# Nanobody variants against a DUF5680 domain-containing protein

The target was a bacterial DUF5680 domain-containing protein, possibly a single domain of it.

Target sequence: MRTFAHRLPPSCRTRQLEYRDGLFFYRGVYVGMGYFVGQEIVYYEDQPGWSMSYAGGVVPAISNRVEIGTIYIFLRMALRHVPADQPYRGPQLFRDGLYLYTNHSQGTLDDFSGHEIIACDQHKVYELQYAGGFLR

Starting nanobody, numbered sequentially like the target: QVQLVETGGGLVQAGGSLRLSCATSGFTFSNFDLGWYRQAPGKERELVASIDSDGITYYADSVKGRFTISRDNAKNTISLEMNSLKPDDTAVYYCNIELPFGRPASNWGQGTQVTVSS

Structure prediction before any mutation:
């Protein structure tokens, strides 16, 4: 474990969000910064009913903090255009300036997977994989 | 139980000002990013402004320089100060919590109507 610990970054962020809306309870947890992994779980009447897991981030060649920040500002813009029929990730396509977000998904809310990419001036700068569905 | 209650809407002349308020409860306010959205008749709901848990703000291009979002962690409220209003700002305005990376939660309040006459 000491060799693994020496490879960890000096700071590693964990974010946890929880709220209740009627019979639904949401929990979201993610860890990381430039590269991150996370999970969302929706409970119905206190039983786990739906979940999504994701992993990805800015490509390894980009380590500049300002550049990474700009990519995540763009990601936030894209994810605010979430389609009503696929509310778990972003739209099929979103562009602002030199940045292009694309999202290729398969399935529906009950059983899905997908892959999102951000390109800047036609070069990939970010990618993320996700999957989820109803739990049974 | 999460609750979001929008107030402060009304009828105002073009060039006028309004201040919207969103009272929240049922979640740890300081942990969440929040945003103001609007929906005009026949159009999709669009983001107007957002403020993260650290107080960093974002504005849609159509309102930049005219609108100001703020948060009060002691009162669990966010506000939208709207100046130099235009008829195109006419819409129902909603606040909402944002899930990771700016995705709005699926539940919406009643909203508050803003009508700007020419």
């Amino acid at each position: 474990m000491r060799t693994f610990a020496h490879r960890l970054p000096p700071s590693c962020r964990t974010r946890q969000l929880e709220y209740r809306d009627g019979l639904f309870f949401y929990r979201g947890v993610y860890v990381g910064m430039g590269y991150f992994v996370g999970q969302e779980i929706v409970y119905y009447e206190d039983q786990p009913g739906w979940s999504m897991s994701y992993a990805g981030g800015v490509v390894p060649a980009i380590s500049n903090r300002v550049e990474i920040g700009t990519i995540y500002i763009f990601l936030r813009m894209a994810l605010r255009h979430v389609p009503a029929d696929q509310p778990y990730r972003g739209p099929q396509l979103f562009r602002d300036g030199l940045y292009l977000y694309t999202n290729h998904s398969q399935g529906t809310l009950d059983d899905f997977s997908g892959h999102e990419i951000i390109a800047c001036d036609q070069h990939k700068v970010y990618e993320l994989q996700y999957a989820g569905g109803f739990l049974r | 139980q999460v609750q979001l209650v929008e107030t402060g809407g009304g009828l105002v002349q073009a060039g006028g000002s309004l201040r919207l308020s969103c009272a929240t409860s049922g979640f740890t306010f300081s942990n969440f990013d929040l945003g103001w959205y609007r929906q005009a008749p026949g159009k999709e709901r669009e983001l107007v402004a957002s403020i993260d848990s650290d107080g960093i703000t974002y504005y849609a291009d159509s309102v930049k320089g005219r609108f100001t979002i703020s948060r009060d962690n002691a009162k669990n409220t966010i506000s939208l100060e709207m100046n130099s209003l235009k008829p195109d700002d006419t819409a129902v305005y909603y606040c909402n919590i944002e899930l990771p990376f700016g995705r709005p939660a699926s539940n919406w309040g009643q909203g508050t109507q803003v009508t700007v006459s020419s």

All structures and binding effects described here were predicted by computation, and none should be taken as an experimental finding.

## 1. Pro100 to Asp

The first variant changed the binder's Pro100, in CDR3, to Asp. The starting design had no reliable pose, so the proline had no assignable contacts. The sequence containing this mutation was predicted to bind the target more loosely. Its pose was also uncertain, leaving the loss unexplained, and the starting sequence remained the working design.

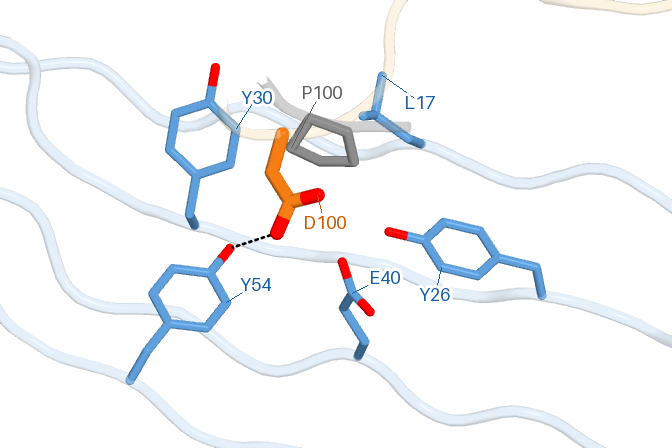
Pro100 to Asp near target Leu17, Tyr26 and Tyr30, with the old side chain gray, the new one orange and target residues blue. Here and below, any dashes link polar atoms that lie close in one sampled model; a bond that most other predictions lack is treated as absent in the text.

## 2. Asp33 to Asn and Phe101 to Glu

This variant removed a negative charge from CDR1 and replaced a CDR3 aromatic ring with an acid. Neither original residue had known partners. The pair rendered the binder less potent in predicted binding and was dropped. The pose stayed unresolved, and neither mutation could be blamed alone.

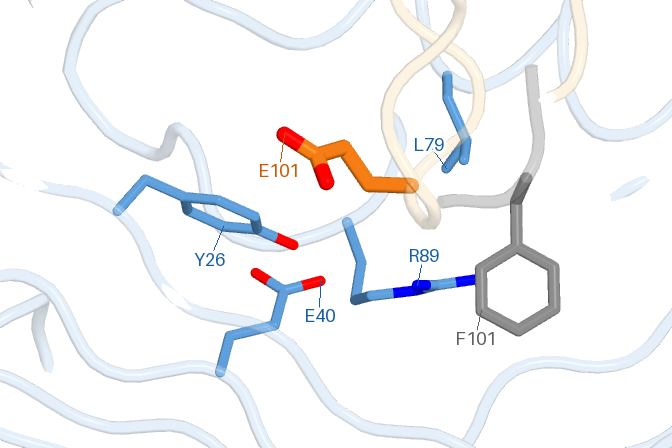
Phe101 to Glu near target Tyr26, Glu40, Leu79 and Arg89, with the old binder laid onto the new pose.

## 3. Phe101 to Leu

Binder Phe101, its contacts still undefined, became Leu, which is hydrophobic but not aromatic. In the prediction, this mutation weakened binding to the target, and it was discarded. The position may have preferred a ring, though there was no dependable pose to support that inference.

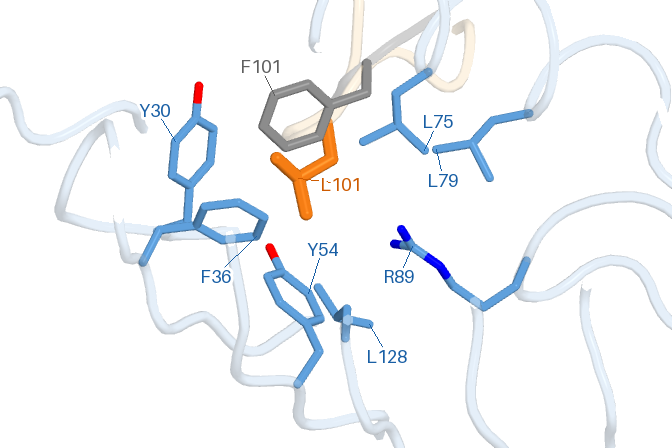
Phe101 to Leu near target Tyr30, Phe36, Leu75 and Leu79.

## 4. Ser50 to Asn and Arg103 to His

Ser50 in CDR2 became Asn, and Arg103 in CDR3 became the shorter, mostly neutral His. Neither had established contacts. The variant's predicted affinity was lower than that of the working design, which was kept. The binder again lacked a trustworthy placement, so no contact could explain the result.

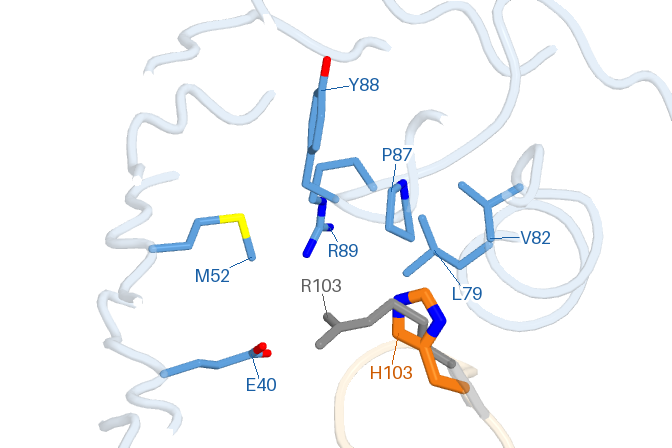
Arg103 to His near target Glu40, Pro87, Tyr88 and Arg89.

## 5. Asp52 to Gln

Asp52 in CDR2, which had no identifiable partner, became the longer, neutral Gln. Built from the working design, this variant was predicted to be by far the stronger binder, and it became the new working design.

A credible pose now appeared, with Gln52 just grazing Arg76 on a target helix. So light a contact did not explain the gain, especially as an acid would ordinarily suit a neighboring arginine. The effect may have been indirect, perhaps through the shape of CDR2.

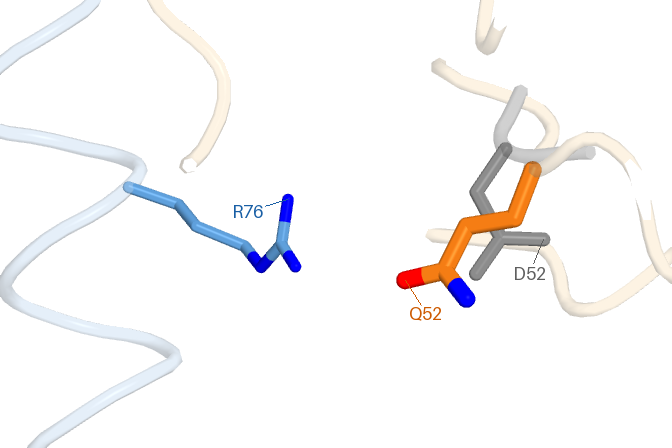
Asp52 to Gln beside target Arg76.

## 6. Asn31 to Val

Asn31 in CDR1, which lightly touched Arg15 and Leu17 on a target strand, became Val. The sequence containing this mutation was predicted to bind much more loosely and was set aside. It no longer had a well-defined pose. A branched hydrophobic side chain may have suited the strand's polar backbone poorly, although Asn's faint contacts hardly accounted for so large a loss.

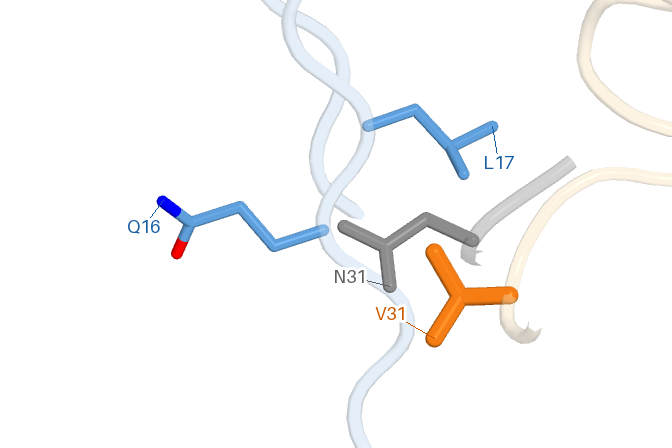
Asn31 to Val near target Gln16 and Leu17.

## 7. Phe101 to Tyr

Binder Phe101, now packed against target Tyr30, Phe36 and Leu75, became Tyr. The mutation rendered the binder less potent in modelled binding and was not kept. Tyr101 still met Phe36 and Leu75 but lost Tyr30. Its hydroxyl formed no hydrogen bond with the target and may have made the side chain too long for the site.

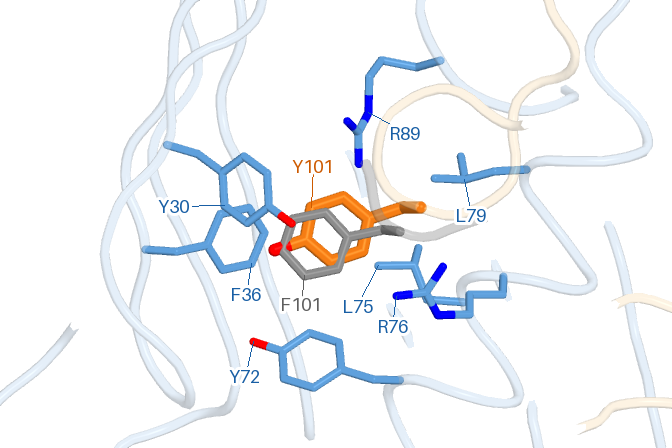
Phe101 to Tyr among target Tyr30, Phe36 and Leu75.

## 8. Tyr58 to Phe and Glu98 to Met

Tyr58 in CDR2, which rested on target Ile73, became Phe. Glu98 in CDR3, which formed a salt bridge with target Arg80, became Met. Together, the mutations were predicted to weaken binding, so the working design stood.

The binder adopted a different pose in which neither new residue held a stable contact. Met cannot pair with arginine's charge, making the lost salt bridge a plausible cause, but the missing hydroxyl at position 58 could also have mattered.

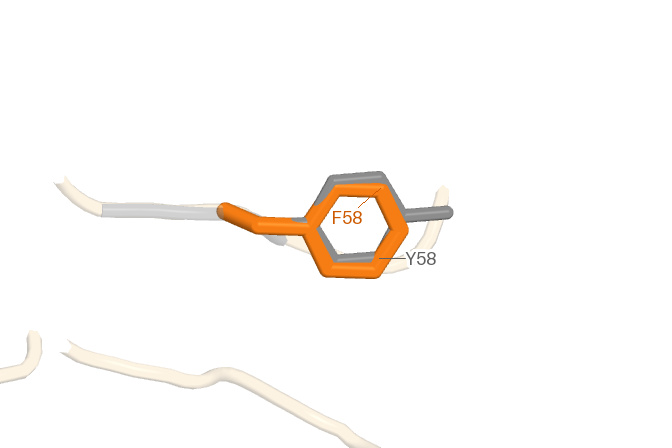
Tyr58 to Phe, with the old binder laid onto the new pose and no target residue close enough to draw.

## 9. Phe27 to Ile and Ser106 to Ala

Phe27 in CDR1, which brushed target Glu18 and Tyr19, became Ile. Ser106 in CDR3, which had no lasting target contact, became Ala. The variant's computed affinity was higher than that of the working design, and both mutations were carried forward.

Ile27 only skimmed Tyr19, and Ala106 made no persistent contact, so the interface offered no explanation. Either mutation might have helped the loops settle into their bound shape.

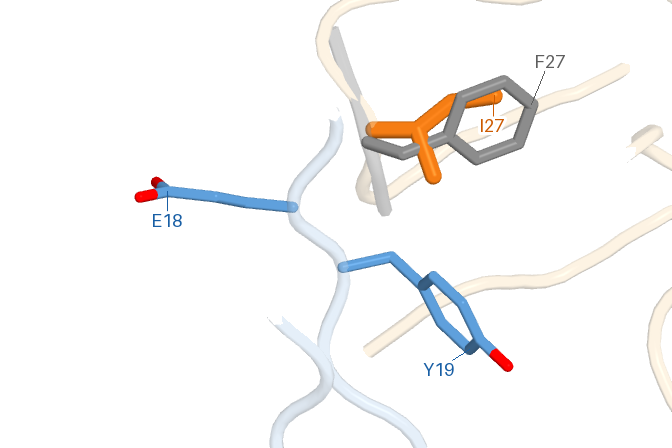
Phe27 to Ile near target Glu18 and Tyr19.

## 10. Phe101 to His and Asn107 to His

Two CDR3 residues became His: Phe101, which packed against target Tyr30, Phe36 and Leu75, and Asn107, which hydrogen-bonded to target Asp21. Compared with the working design, this variant was predicted to be the stronger binder, and it took over that role.

His101 retained only the Phe36 contact, while His107 kept the hydrogen bond to Asp21 and also packed against it. Elsewhere, binder Asn31 gained a hydrogen bond to the backbone of target Gln16, and binder Ala105 met target Tyr19. A closer fit along that strand may have outweighed the reduced packing at position 101, though neither histidine was tested alone.

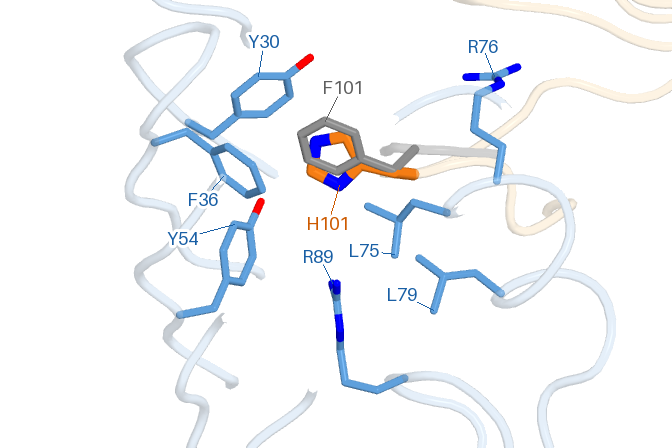
Phe101 to His near target Tyr30, Phe36 and Leu75.

## 11. Tyr58 to Leu and Gly102 to Tyr

Binder Tyr58, by now lying against Ile73 and Met77 of the target helix, became Leu. Gly102 in CDR3, whose backbone hydrogen-bonded to target Arg80, became Tyr. The sequence containing both was predicted to bind far more loosely and was rejected. No reliable pose remained. Leu may have covered the helix less well, or Tyr may have crowded the CDR3 loop.

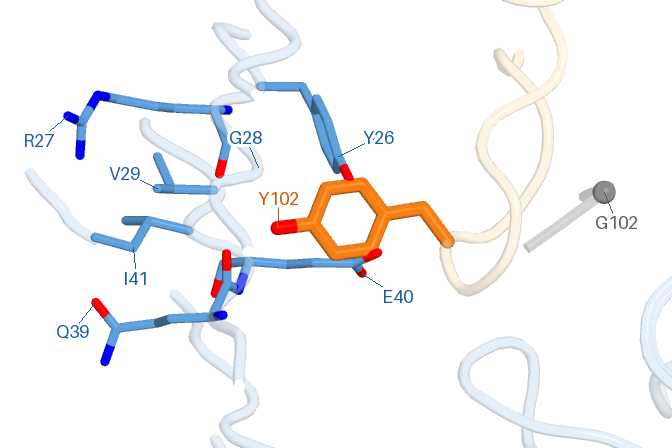
Gly102 to Tyr near target Tyr26, Gly28 and Glu40, with the variant laid onto the earlier design's pose.

## 12. Phe32 to His and Gly102 to Glu

Phe32 in CDR1, which packed against target Leu17, became His, and binder Gly102, backbone-bonded to target Arg80, became Glu. These mutations rendered the binder much less potent in predicted binding and were dropped.

The pose became indeterminate. His is a more polar partner for leucine, and Glu added bulk and charge where there had been no side chain. Either could have been responsible.

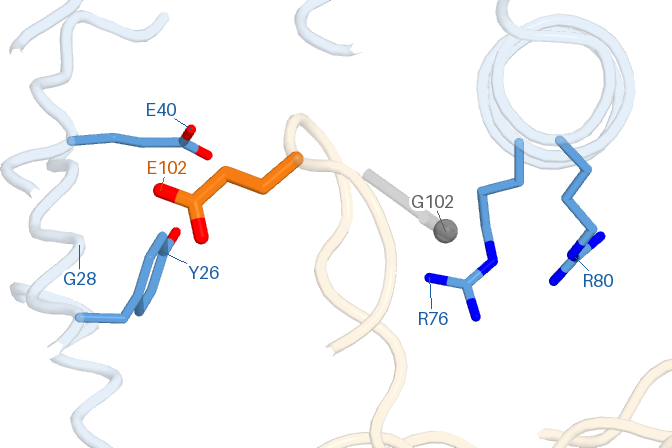
Gly102 to Glu near target Glu40, Arg76 and Arg80, with the variant laid onto the earlier design's pose.

## 13. Gly102 to Tyr

Binder Gly102, with its backbone hydrogen bond to target Arg80, became Tyr in an otherwise unchanged working design. The mutation was predicted to weaken binding greatly and was not adopted.

The pose was lost again, so this mutation could by itself have accounted for variant 11. Glycine takes little room and permits backbone angles that other residues disfavor, and the loop probably needed one of those properties to reach Arg80.

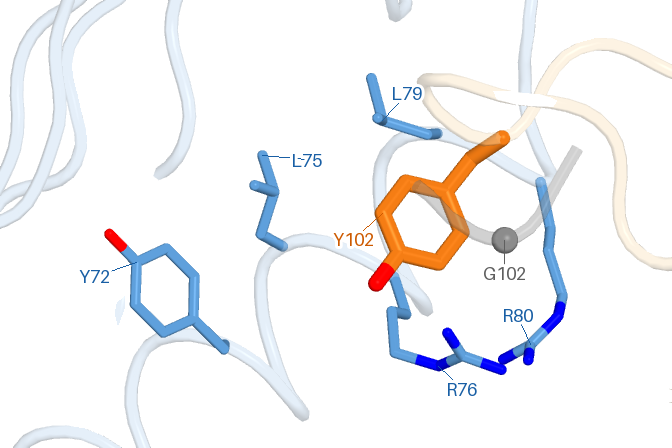
Gly102 to Tyr near target Arg76, Leu79 and Arg80, with the variant laid onto the earlier design's pose.

## 14. Leu99 to Trp

Leu99 in CDR3, which packed against target Tyr19 and Tyr26, became Trp. The variant's expected affinity was far below that of the working design, which was retained.

The pose shifted, and Trp99 lay against target Gln16, Leu17, Gly28 and Tyr30. New contacts included a salt bridge between binder Asp54 and target Arg65, but the binder's Gln1 and Val2 lost their original hydrogen bonds to target Arg20, Asp21 and Gly22. The indole was probably too large for leucine's place and displaced the binder.

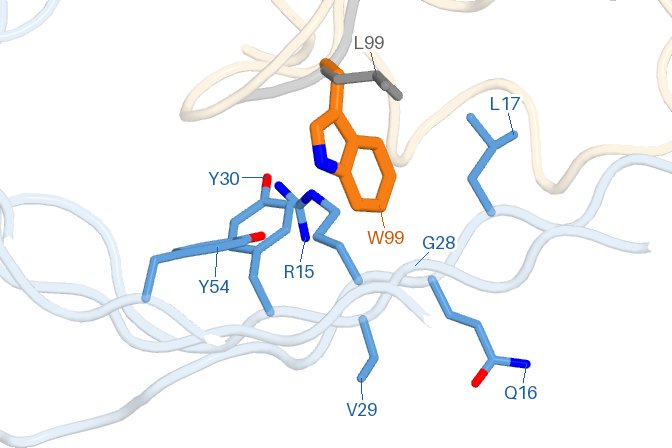
Leu99 to Trp near target Gln16, Leu17, Gly28 and Tyr30, with the old binder laid onto the new pose.

## 15. Asn31 to Ile and Ser53 to Leu

Binder Asn31, which hydrogen-bonded through its backbone to target Arg15 and through its side chain to the Gln16 backbone, became Ile. Ser53 in CDR2, in glancing contact with Arg15, became Leu. This variant was predicted to be a much weaker binder than the working design and was discarded.

Ile31 kept the Arg15 bond but lost the one to Gln16. Leu53 packed against Arg15, and binder His101 reached target Tyr54. Taken with the Val result, this suggested that position 31 favored a polar side chain, although Leu53 may have contributed.

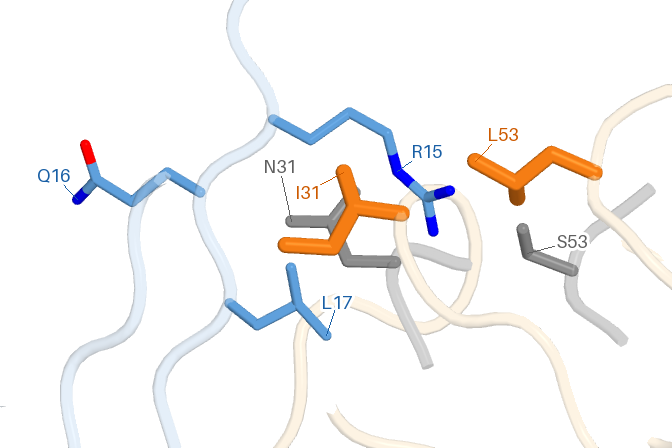
Asn31 to Ile and Ser53 to Leu near target Arg15, Gln16 and Leu17.

## 16. Tyr58 to Gln and Gly102 to Arg

Binder Tyr58, which covered target Ile73 and Met77, became Gln, and Gly102, backbone-bonded to target Arg80, became Arg. The sequence containing these mutations was predicted to bind far more loosely and was not carried forward.

In a shifted pose, Gln58 hydrogen-bonded to target Thr70 and the Val66 backbone and packed against Gly69 and Ile73. Arg102 formed a salt bridge with target Glu40 and a hydrogen bond with Tyr26. However, its Arg80 bond was gone, as were the N-terminal bonds to target Arg20, Asp21 and Gly22. A side chain at position 102 may again have disturbed the loop, though Gln58's share was unknown.

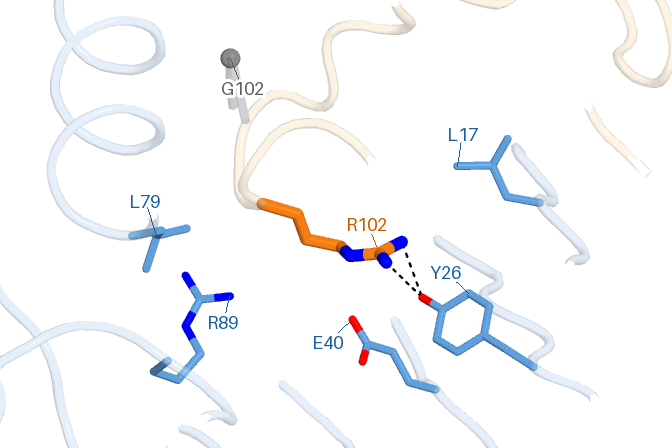
Gly102 to Arg near target Tyr26 and Glu40, with the old binder laid onto the new pose.

## The final design and what the target favored

The best design was variant 10, carrying Phe27 to Ile, Asp52 to Gln, Phe101 to His, Ser106 to Ala and Asn107 to His. It was predicted to bind far better than the starting nanobody, with moderate confidence in its interface.

Final sequence: QVQLVETGGGLVQAGGSLRLSCATSGITFSNFDLGWYRQAPGKERELVASIQSDGITYYADSVKGRFTISRDNAKNTISLEMNSLKPDDTAVYYCNIELPHGRPAAHWGQGTQVTVSS

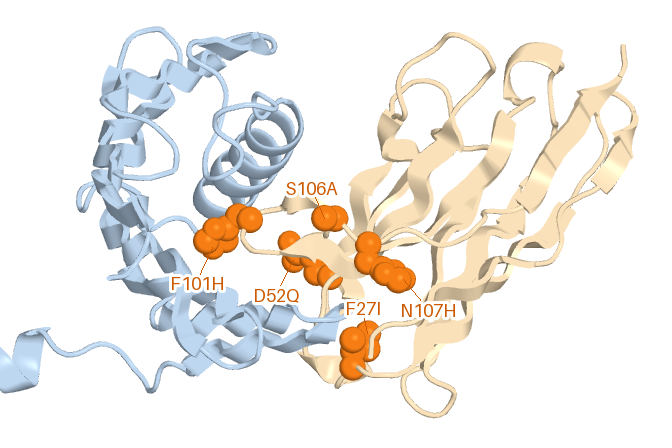
The final complex, with the target pale blue, the binder pale orange and side chains that differ from the start as orange spheres.

Along the target's strands, the predictions favored hydrophobic packing bordered by hydrogen bonds. Binder Val2, Ile97, Leu99 and Ala105 gathered around target Tyr19, Phe32 and Pro100 covered Leu17, and the compact ring of His101 met Phe36. Polar side chains served the edges, with binder Asn31 bonding to the Gln16 backbone, and Gln1 and His107 to Asp21.

The target's arginines were matched by acids: binder Asp33 paired with Arg15 and Arg76, and Glu98 with Arg76 and Arg80. Binder Arg103 supplied the positive charge for target Glu40, while the aromatic Tyr58 covered helix residues Ile73 and Met77. These roles rested mainly on modelled contacts and paired mutations.

The clearest single-mutation preferences were Gln over Asp at binder position 52, Leu over Trp at 99 and Gly over Tyr at 102. The predictions argued against bulk at 99 or 102, branched hydrophobic residues at 31, and new contacts gained at the cost of the N-terminal hydrogen bonds to target Arg20, Asp21 and Gly22.